The binder covers a mostly helical surface of an EexN family lipoprotein, where small and hydrophobic residues lie among charged side chains.

Target sequence: MRTSTAIVMLALGLAGCSEATPPERVYTVDELVADQTLLADQIAKCRNNPGTLRDTPNCRNAEAADGKSRLERMRKALEG

Starting minibinder, 66 residues: SEELRRLIRTLEHAERNAPPEEAERIVRAAIKILERTFANPHASSRVIGLAIQAIAITIRIVAQLA

The binder's second and third helices rest against the target from about R60 to L78. Each candidate carries one or more mutations in the binder and is compared with the baseline, the best design up to that point. All structures and binding outcomes here come from computation, not from experiment.

## Candidate 1: I59E

Problem: Is predicted binding preserved, improved or reduced following I59E?

Solution: Greatly improved. On the binder's third helix, I59 lies against target M74. Glutamate keeps that contact and also reaches target R70, packing against it and forming a salt bridge. Pairing opposite charges without giving up the methionine probably explains the gain. I59E enters the baseline.

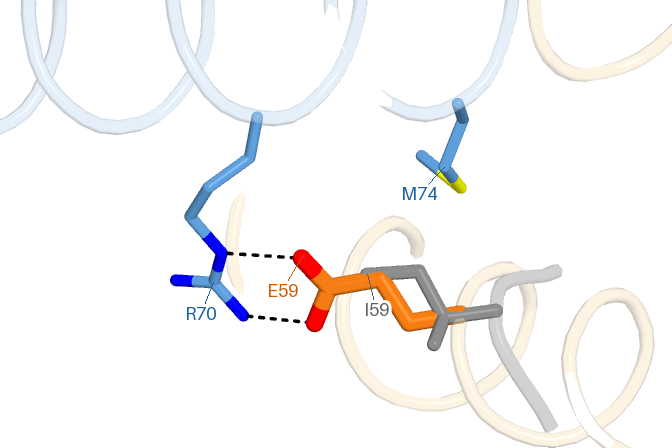
I59E beside target R70 and M74, with the old side chain gray, the new one orange and target residues blue. Dashes in these pictures mark polar contacts in a single prediction; a bond that most other predictions lack is treated as absent in the text.

## Candidate 2: R28K

Problem: What is the predicted binding consequence of R28K?

Solution: None. R28, on the binder's second helix, rests on target L78 and hydrogen-bonds to its backbone. Lysine keeps the positive charge but only grazes L78, which suggests that the hydrogen bond contributes little. The baseline keeps R28.

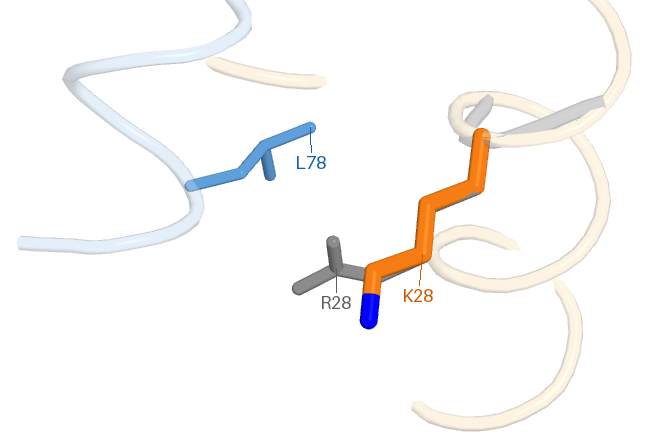
R28K next to target L78.

## Candidate 3: L34M and F38R

Problem: How would you characterise the impact of L34M with F38R on the bound state?

Solution: The modelled bound state is strongly destabilised. Both mutations sit on the second helix. Methionine retains the leucine's contact with target L71. F38 packs against target A64, G67 and L71, whereas arginine hydrogen-bonds to the A64 backbone and lies along target K68. Binder I48 also loses target E63. A positive charge may suit this nonpolar patch beside a lysine poorly, though neither mutation is tested alone. Both are dropped.

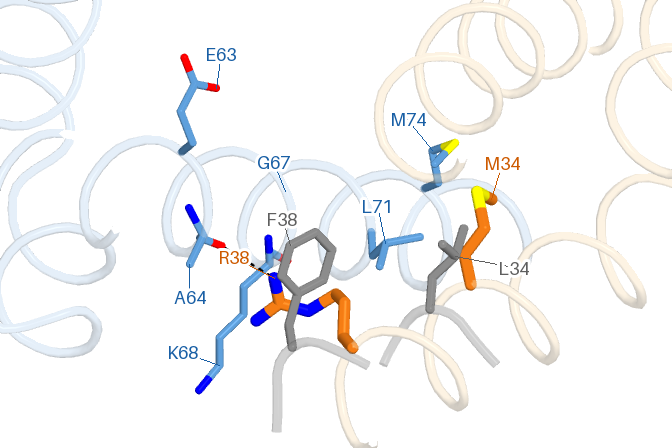
F38R and L34M among target A64, G67, K68 and L71.

## Candidate 4: F38H and E59I

Problem: Briefly: F38H plus E59I, and binding?

Solution: The pair is predicted to impair it severely. No reliable bound arrangement emerges, so the new contacts are unknown. E59I reverses the first mutation, removing the charge that pairs with target R70, while F38H makes the ring that faces target A64, G67 and L71 in the baseline more polar. Their shares of the loss cannot be separated, and the baseline stands.

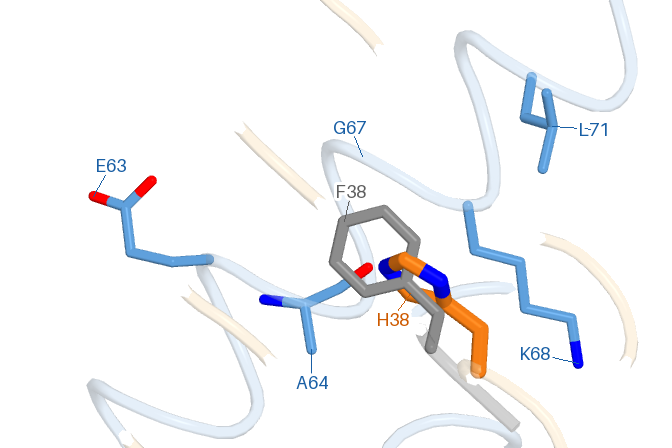
F38H near target A64, G67, K68 and L71.

## Candidate 5: E59D

Problem: Does E59D strengthen or weaken the complex?

Solution: It weakens the modelled complex sharply. Aspartate still forms a salt bridge with target R70 and touches target M74. Elsewhere, binder I48 loses target R60 and E63, while binder I31 and I52 pick up target R75 and E63, respectively. Aspartate is one carbon shorter than glutamate, so the binder may have to shift to keep the charges paired. E59 stays.

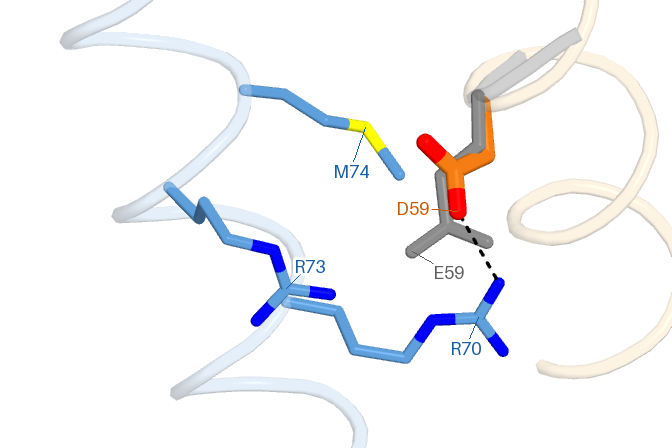
E59D with target R70, R73 and M74.

## Candidate 6: P41Y

Problem: Does P41Y leave binding unchanged?

Solution: No, predicted binding goes down. P41 lies in the loop between the binder's second and third helices, where its backbone hydrogen-bonds to target R60. Tyrosine makes no lasting contact with the target. Proline's rigidity may hold the loop in a shape that offers this bond, and the baseline retains it.

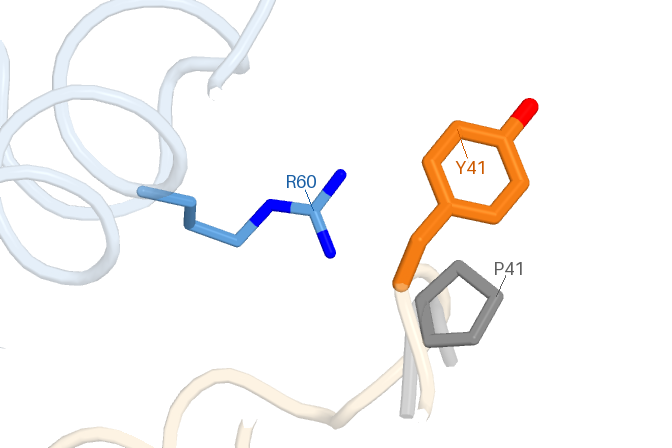
P41Y near target R60.

## Candidate 7: H42Q

Problem: Is binding expected to be preserved, improved or reduced following H42Q?

Solution: Essentially preserved. At this loop position, histidine and glutamine both just brush target R60, so exchanging one polar side chain for another apparently matters little. H42Q is not carried forward.

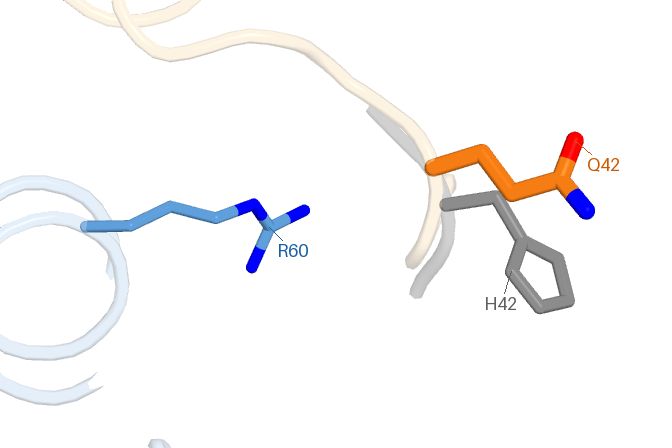
H42Q beside target R60.

## Candidate 8: P41N and E59L

Problem: What word describes the predicted binding consequence of P41N with E59L?

Solution: Decline, and a steep one. Asparagine loses the loop's backbone hydrogen bond to target R60 and merely skims target V29. Leucine keeps contact with target M74 but cannot form the salt bridge to target R70. Earlier candidates suggest that either loss could hurt, and neither mutation is kept.

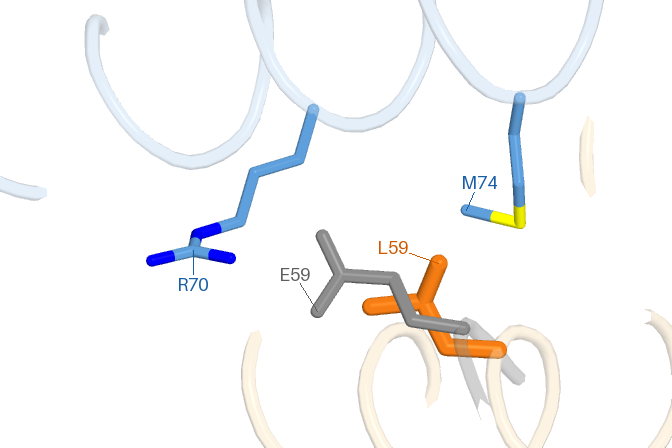
E59L with target R70 and M74.

## Candidate 9: L34K and I48F

Problem: What impact do L34K and I48F have on the bound state?

Solution: It is heavily destabilised in the prediction. Lysine still lies against target L71, although it brings a charge to a hydrophobic contact. On the third helix, binder I48 spans target R60, E63 and A64, while phenylalanine holds only A64. The charge, the bulky ring or both could be responsible. The baseline is unchanged.

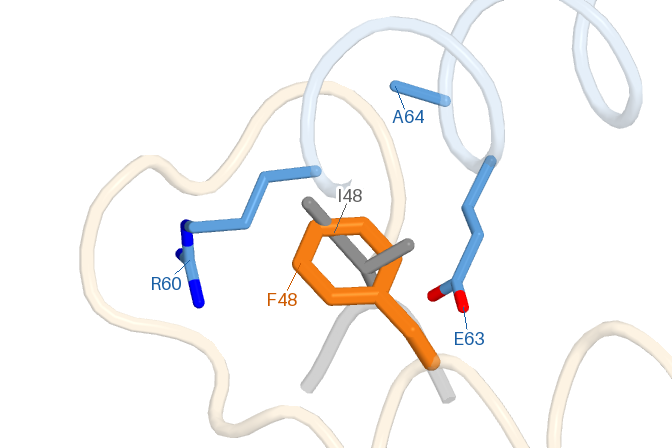
I48F facing target R60, E63 and A64.

## Candidate 10: I52L and V62G

Problem: In brief, what do I52L and V62G do to binding?

Solution: They are predicted to improve it. Both are on the third helix. I52 makes only glancing contact with target E63, D66, G67 and R70, whereas leucine settles against E63. Glycine gives up the valine's packing against target M74 and L78. Leucine's different branching may fit better, but the gain belongs to the pair, since neither is tried alone. Both join the baseline.

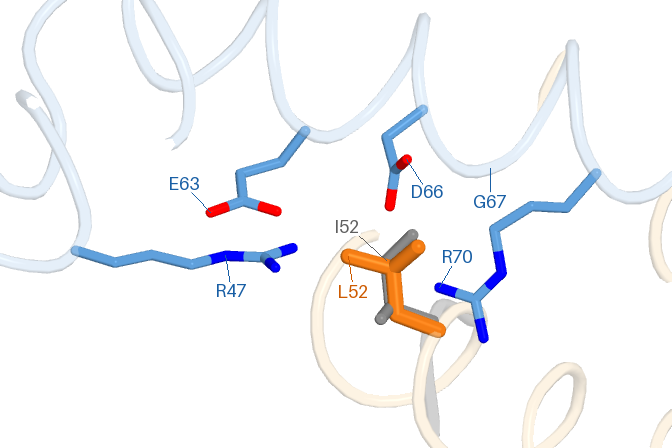
I52L among target R47, E63, D66, G67 and R70.

## Candidate 11: S45N

Problem: Does S45N make the complex stronger or weaker?

Solution: Neither, as modelled. Near the start of the binder's third helix, serine hydrogen-bonds to target D55. Asparagine does the same and also leans on target R60, with no evident benefit. Either small polar residue seems adequate, and S45 remains.

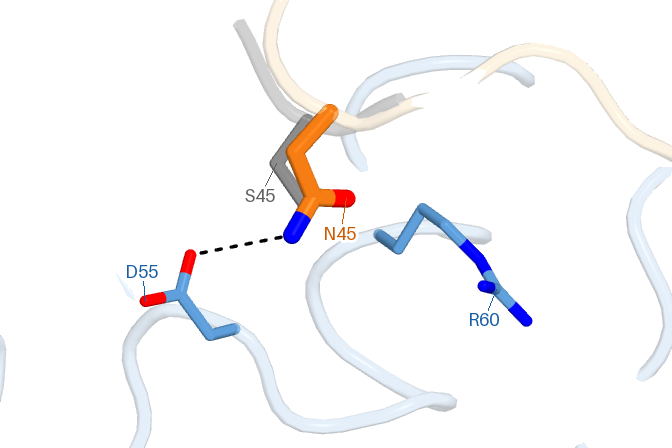
S45N with target D55 and R60.

## Candidate 12: R28W and I31D

Problem: Do R28W and I31D together leave binding unchanged?

Solution: Yes, predicted binding is about the same. On the second helix, tryptophan trades the hydrogen bond to target L78 for packing across target R75, L78 and E79. Aspartate keeps the isoleucine's contacts with target L71 and R75 and adds a salt bridge to R75, but loses target M74. Binder V27 gains M74, binder E59 loses it, and binder F38 loses L71. These gains and losses may cancel. Neither mutation is adopted.

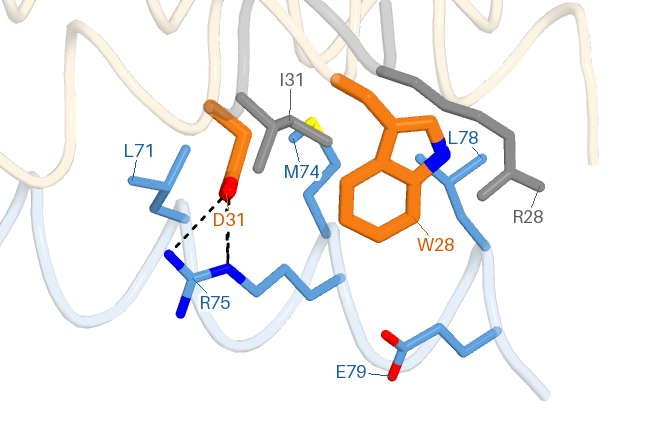
I31D and R28W along target L71, M74, R75, L78 and E79.

## Candidate 13: L52Y

Problem: Following L52Y, is computed binding preserved, improved or reduced?

Solution: Much reduced. Leucine simply rests on target E63. Tyrosine packs against target E63 and D66, hydrogen-bonding to D66 and the E63 backbone, but binder I48 parts from target R60 and A64. The larger ring may prop the third helix away, costing more than its new bonds return. L52 stays.

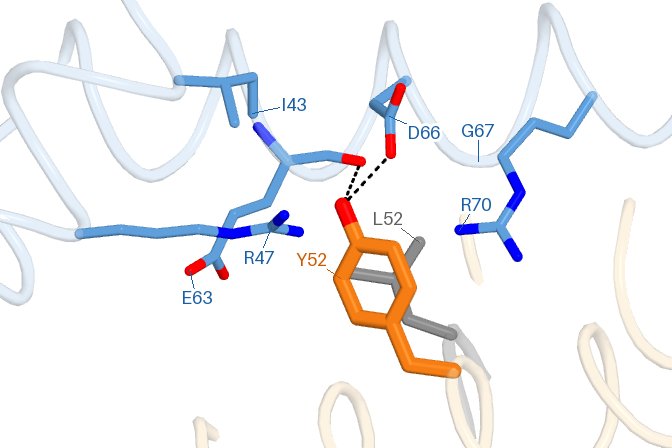
L52Y near target R47, E63, D66 and R70.

## Candidate 14: F38L

Problem: What is the expected binding consequence of F38L?

Solution: Improvement. Leucine keeps the phenylalanine's contacts with target A64 and G67 and lets go of target L71, so contacts alone do not explain the gain. Alanine and glycine leave a shallow patch on the target helix, which a smaller hydrophobic side chain may fit more comfortably. F38L becomes part of the baseline.

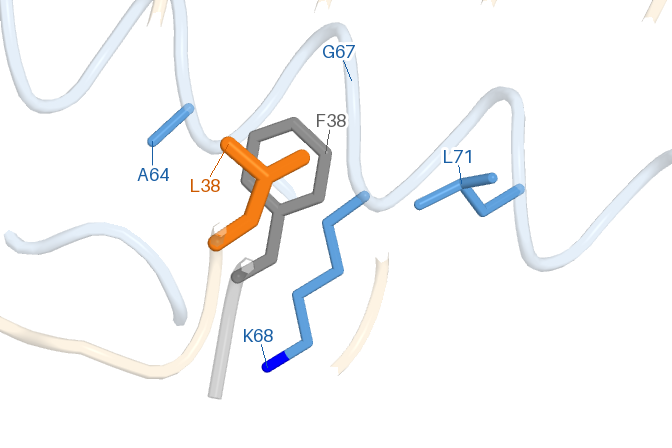
F38L facing target A64, G67, K68 and L71.

## Candidate 15: L38H

Problem: How would you characterise the effect of L38H on the bound state?

Solution: The computed bound state is greatly destabilised. Histidine touches target A64 and G67, as leucine does, and extends to target K68 and L71. Burying its polar ring without a hydrogen-bond partner may outweigh the wider contact. The baseline keeps L38.

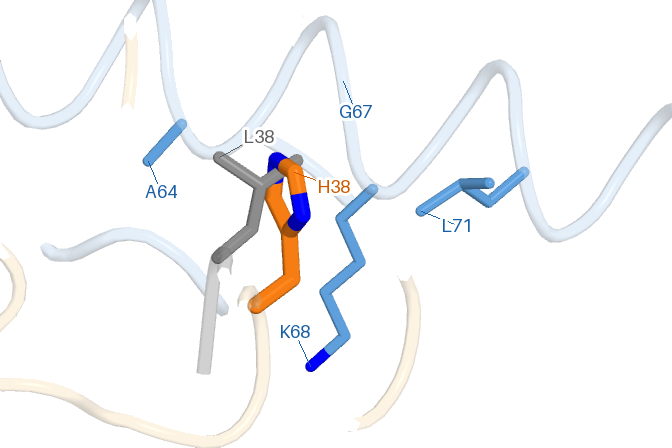
L38H beside target A64, G67, K68 and L71.

## Candidate 16: L38Y

Problem: Briefly: L38Y and binding?

Solution: It impairs predicted binding. Tyrosine stays on target A64, hydrogen-bonds to its backbone and reaches target K68 and L71, but leaves target G67. Further away, binder S45 loses its bond to target D55, and binder I48 loses target R60 and E63. The long ring may push this end of the interface out of place. L38Y is set aside.

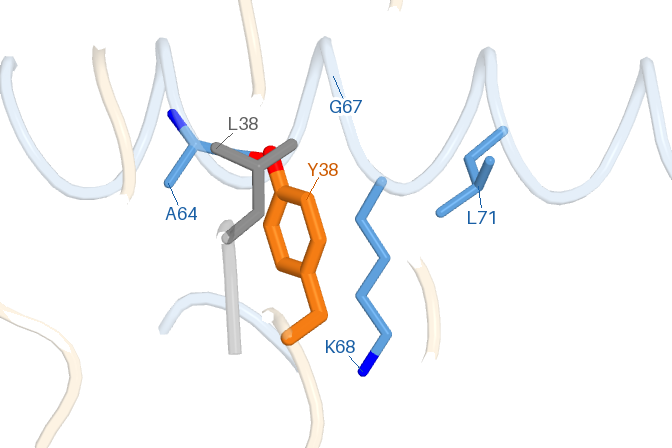
L38Y with target A64, G67, K68 and L71.

## Candidate 17: R28M and T58I

Problem: Do R28M and T58I strengthen or weaken the complex?

Solution: They are predicted to do neither. Methionine lies against target L78 and E79 but lacks the arginine's hydrogen bond to the L78 backbone. On the third helix, isoleucine meets target M74 just as threonine does, and binder V27 gains contact with L78. This end of the interface appears tolerant, and the baseline stands.

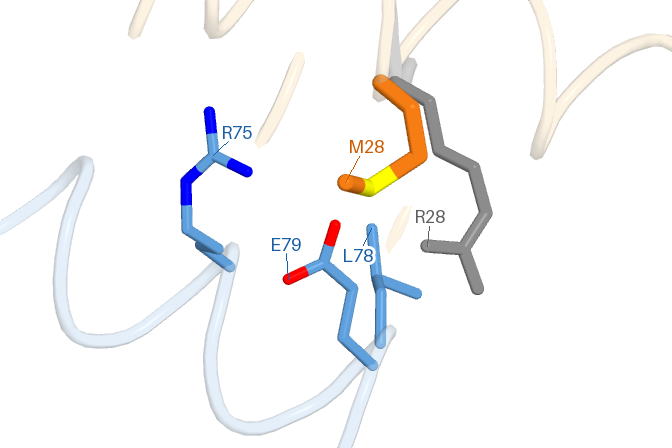
R28M near target R75, L78 and E79.

## The resulting design and the target's preferences

The best design overall is candidate 14, which carries F38L, I52L, I59E and V62G. Its interface is modelled with confidence, and its predicted binding is far better than that of the start.

Final sequence: SEELRRLIRTLEHAERNAPPEEAERIVRAAIKILERTLANPHASSRVIGLALQAIAITERIGAQLA

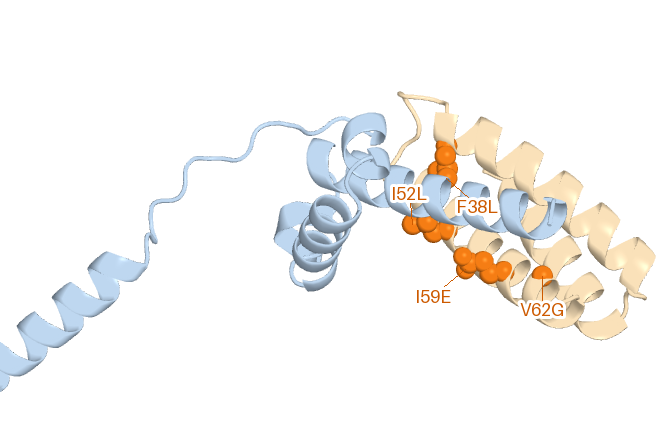
The final complex, with the target pale blue, the binder pale orange and side chains that differ from the start as orange spheres.

The predictions favor glutamate at binder position 59, where it pairs with target R70 and lies against target M74. Both charge and reach seem to count, since isoleucine and aspartate fare much worse. At binder position 38, over target A64 and G67, they favor leucine above phenylalanine, histidine or tyrosine. Leucine also suits position 52, against target E63, although its advantage over isoleucine is seen only alongside V62G.

Binder I48, against target R60, E63 and A64, looks worth protecting, because several poorer candidates disturb its packing. Proline is favored over tyrosine at loop position 41, and either serine or asparagine at 45 can bond to target D55. Binder I31, L34, I55 and T58 cover the hydrophobic strip around target L71 and M74, and binder E35 pairs with target R75, though E35 and I55 are never varied. Binder positions 28 and 42 tolerate the changes tried, as do 31 and 58 within paired mutations.

The changes to avoid, by these predictions, are removing or shortening the acid at 59 and placing bulky or polar rings at 38 or 52. An added hydrogen bond or a wider local contact is no sure gain, especially when neighbouring residues lose their hold on the target.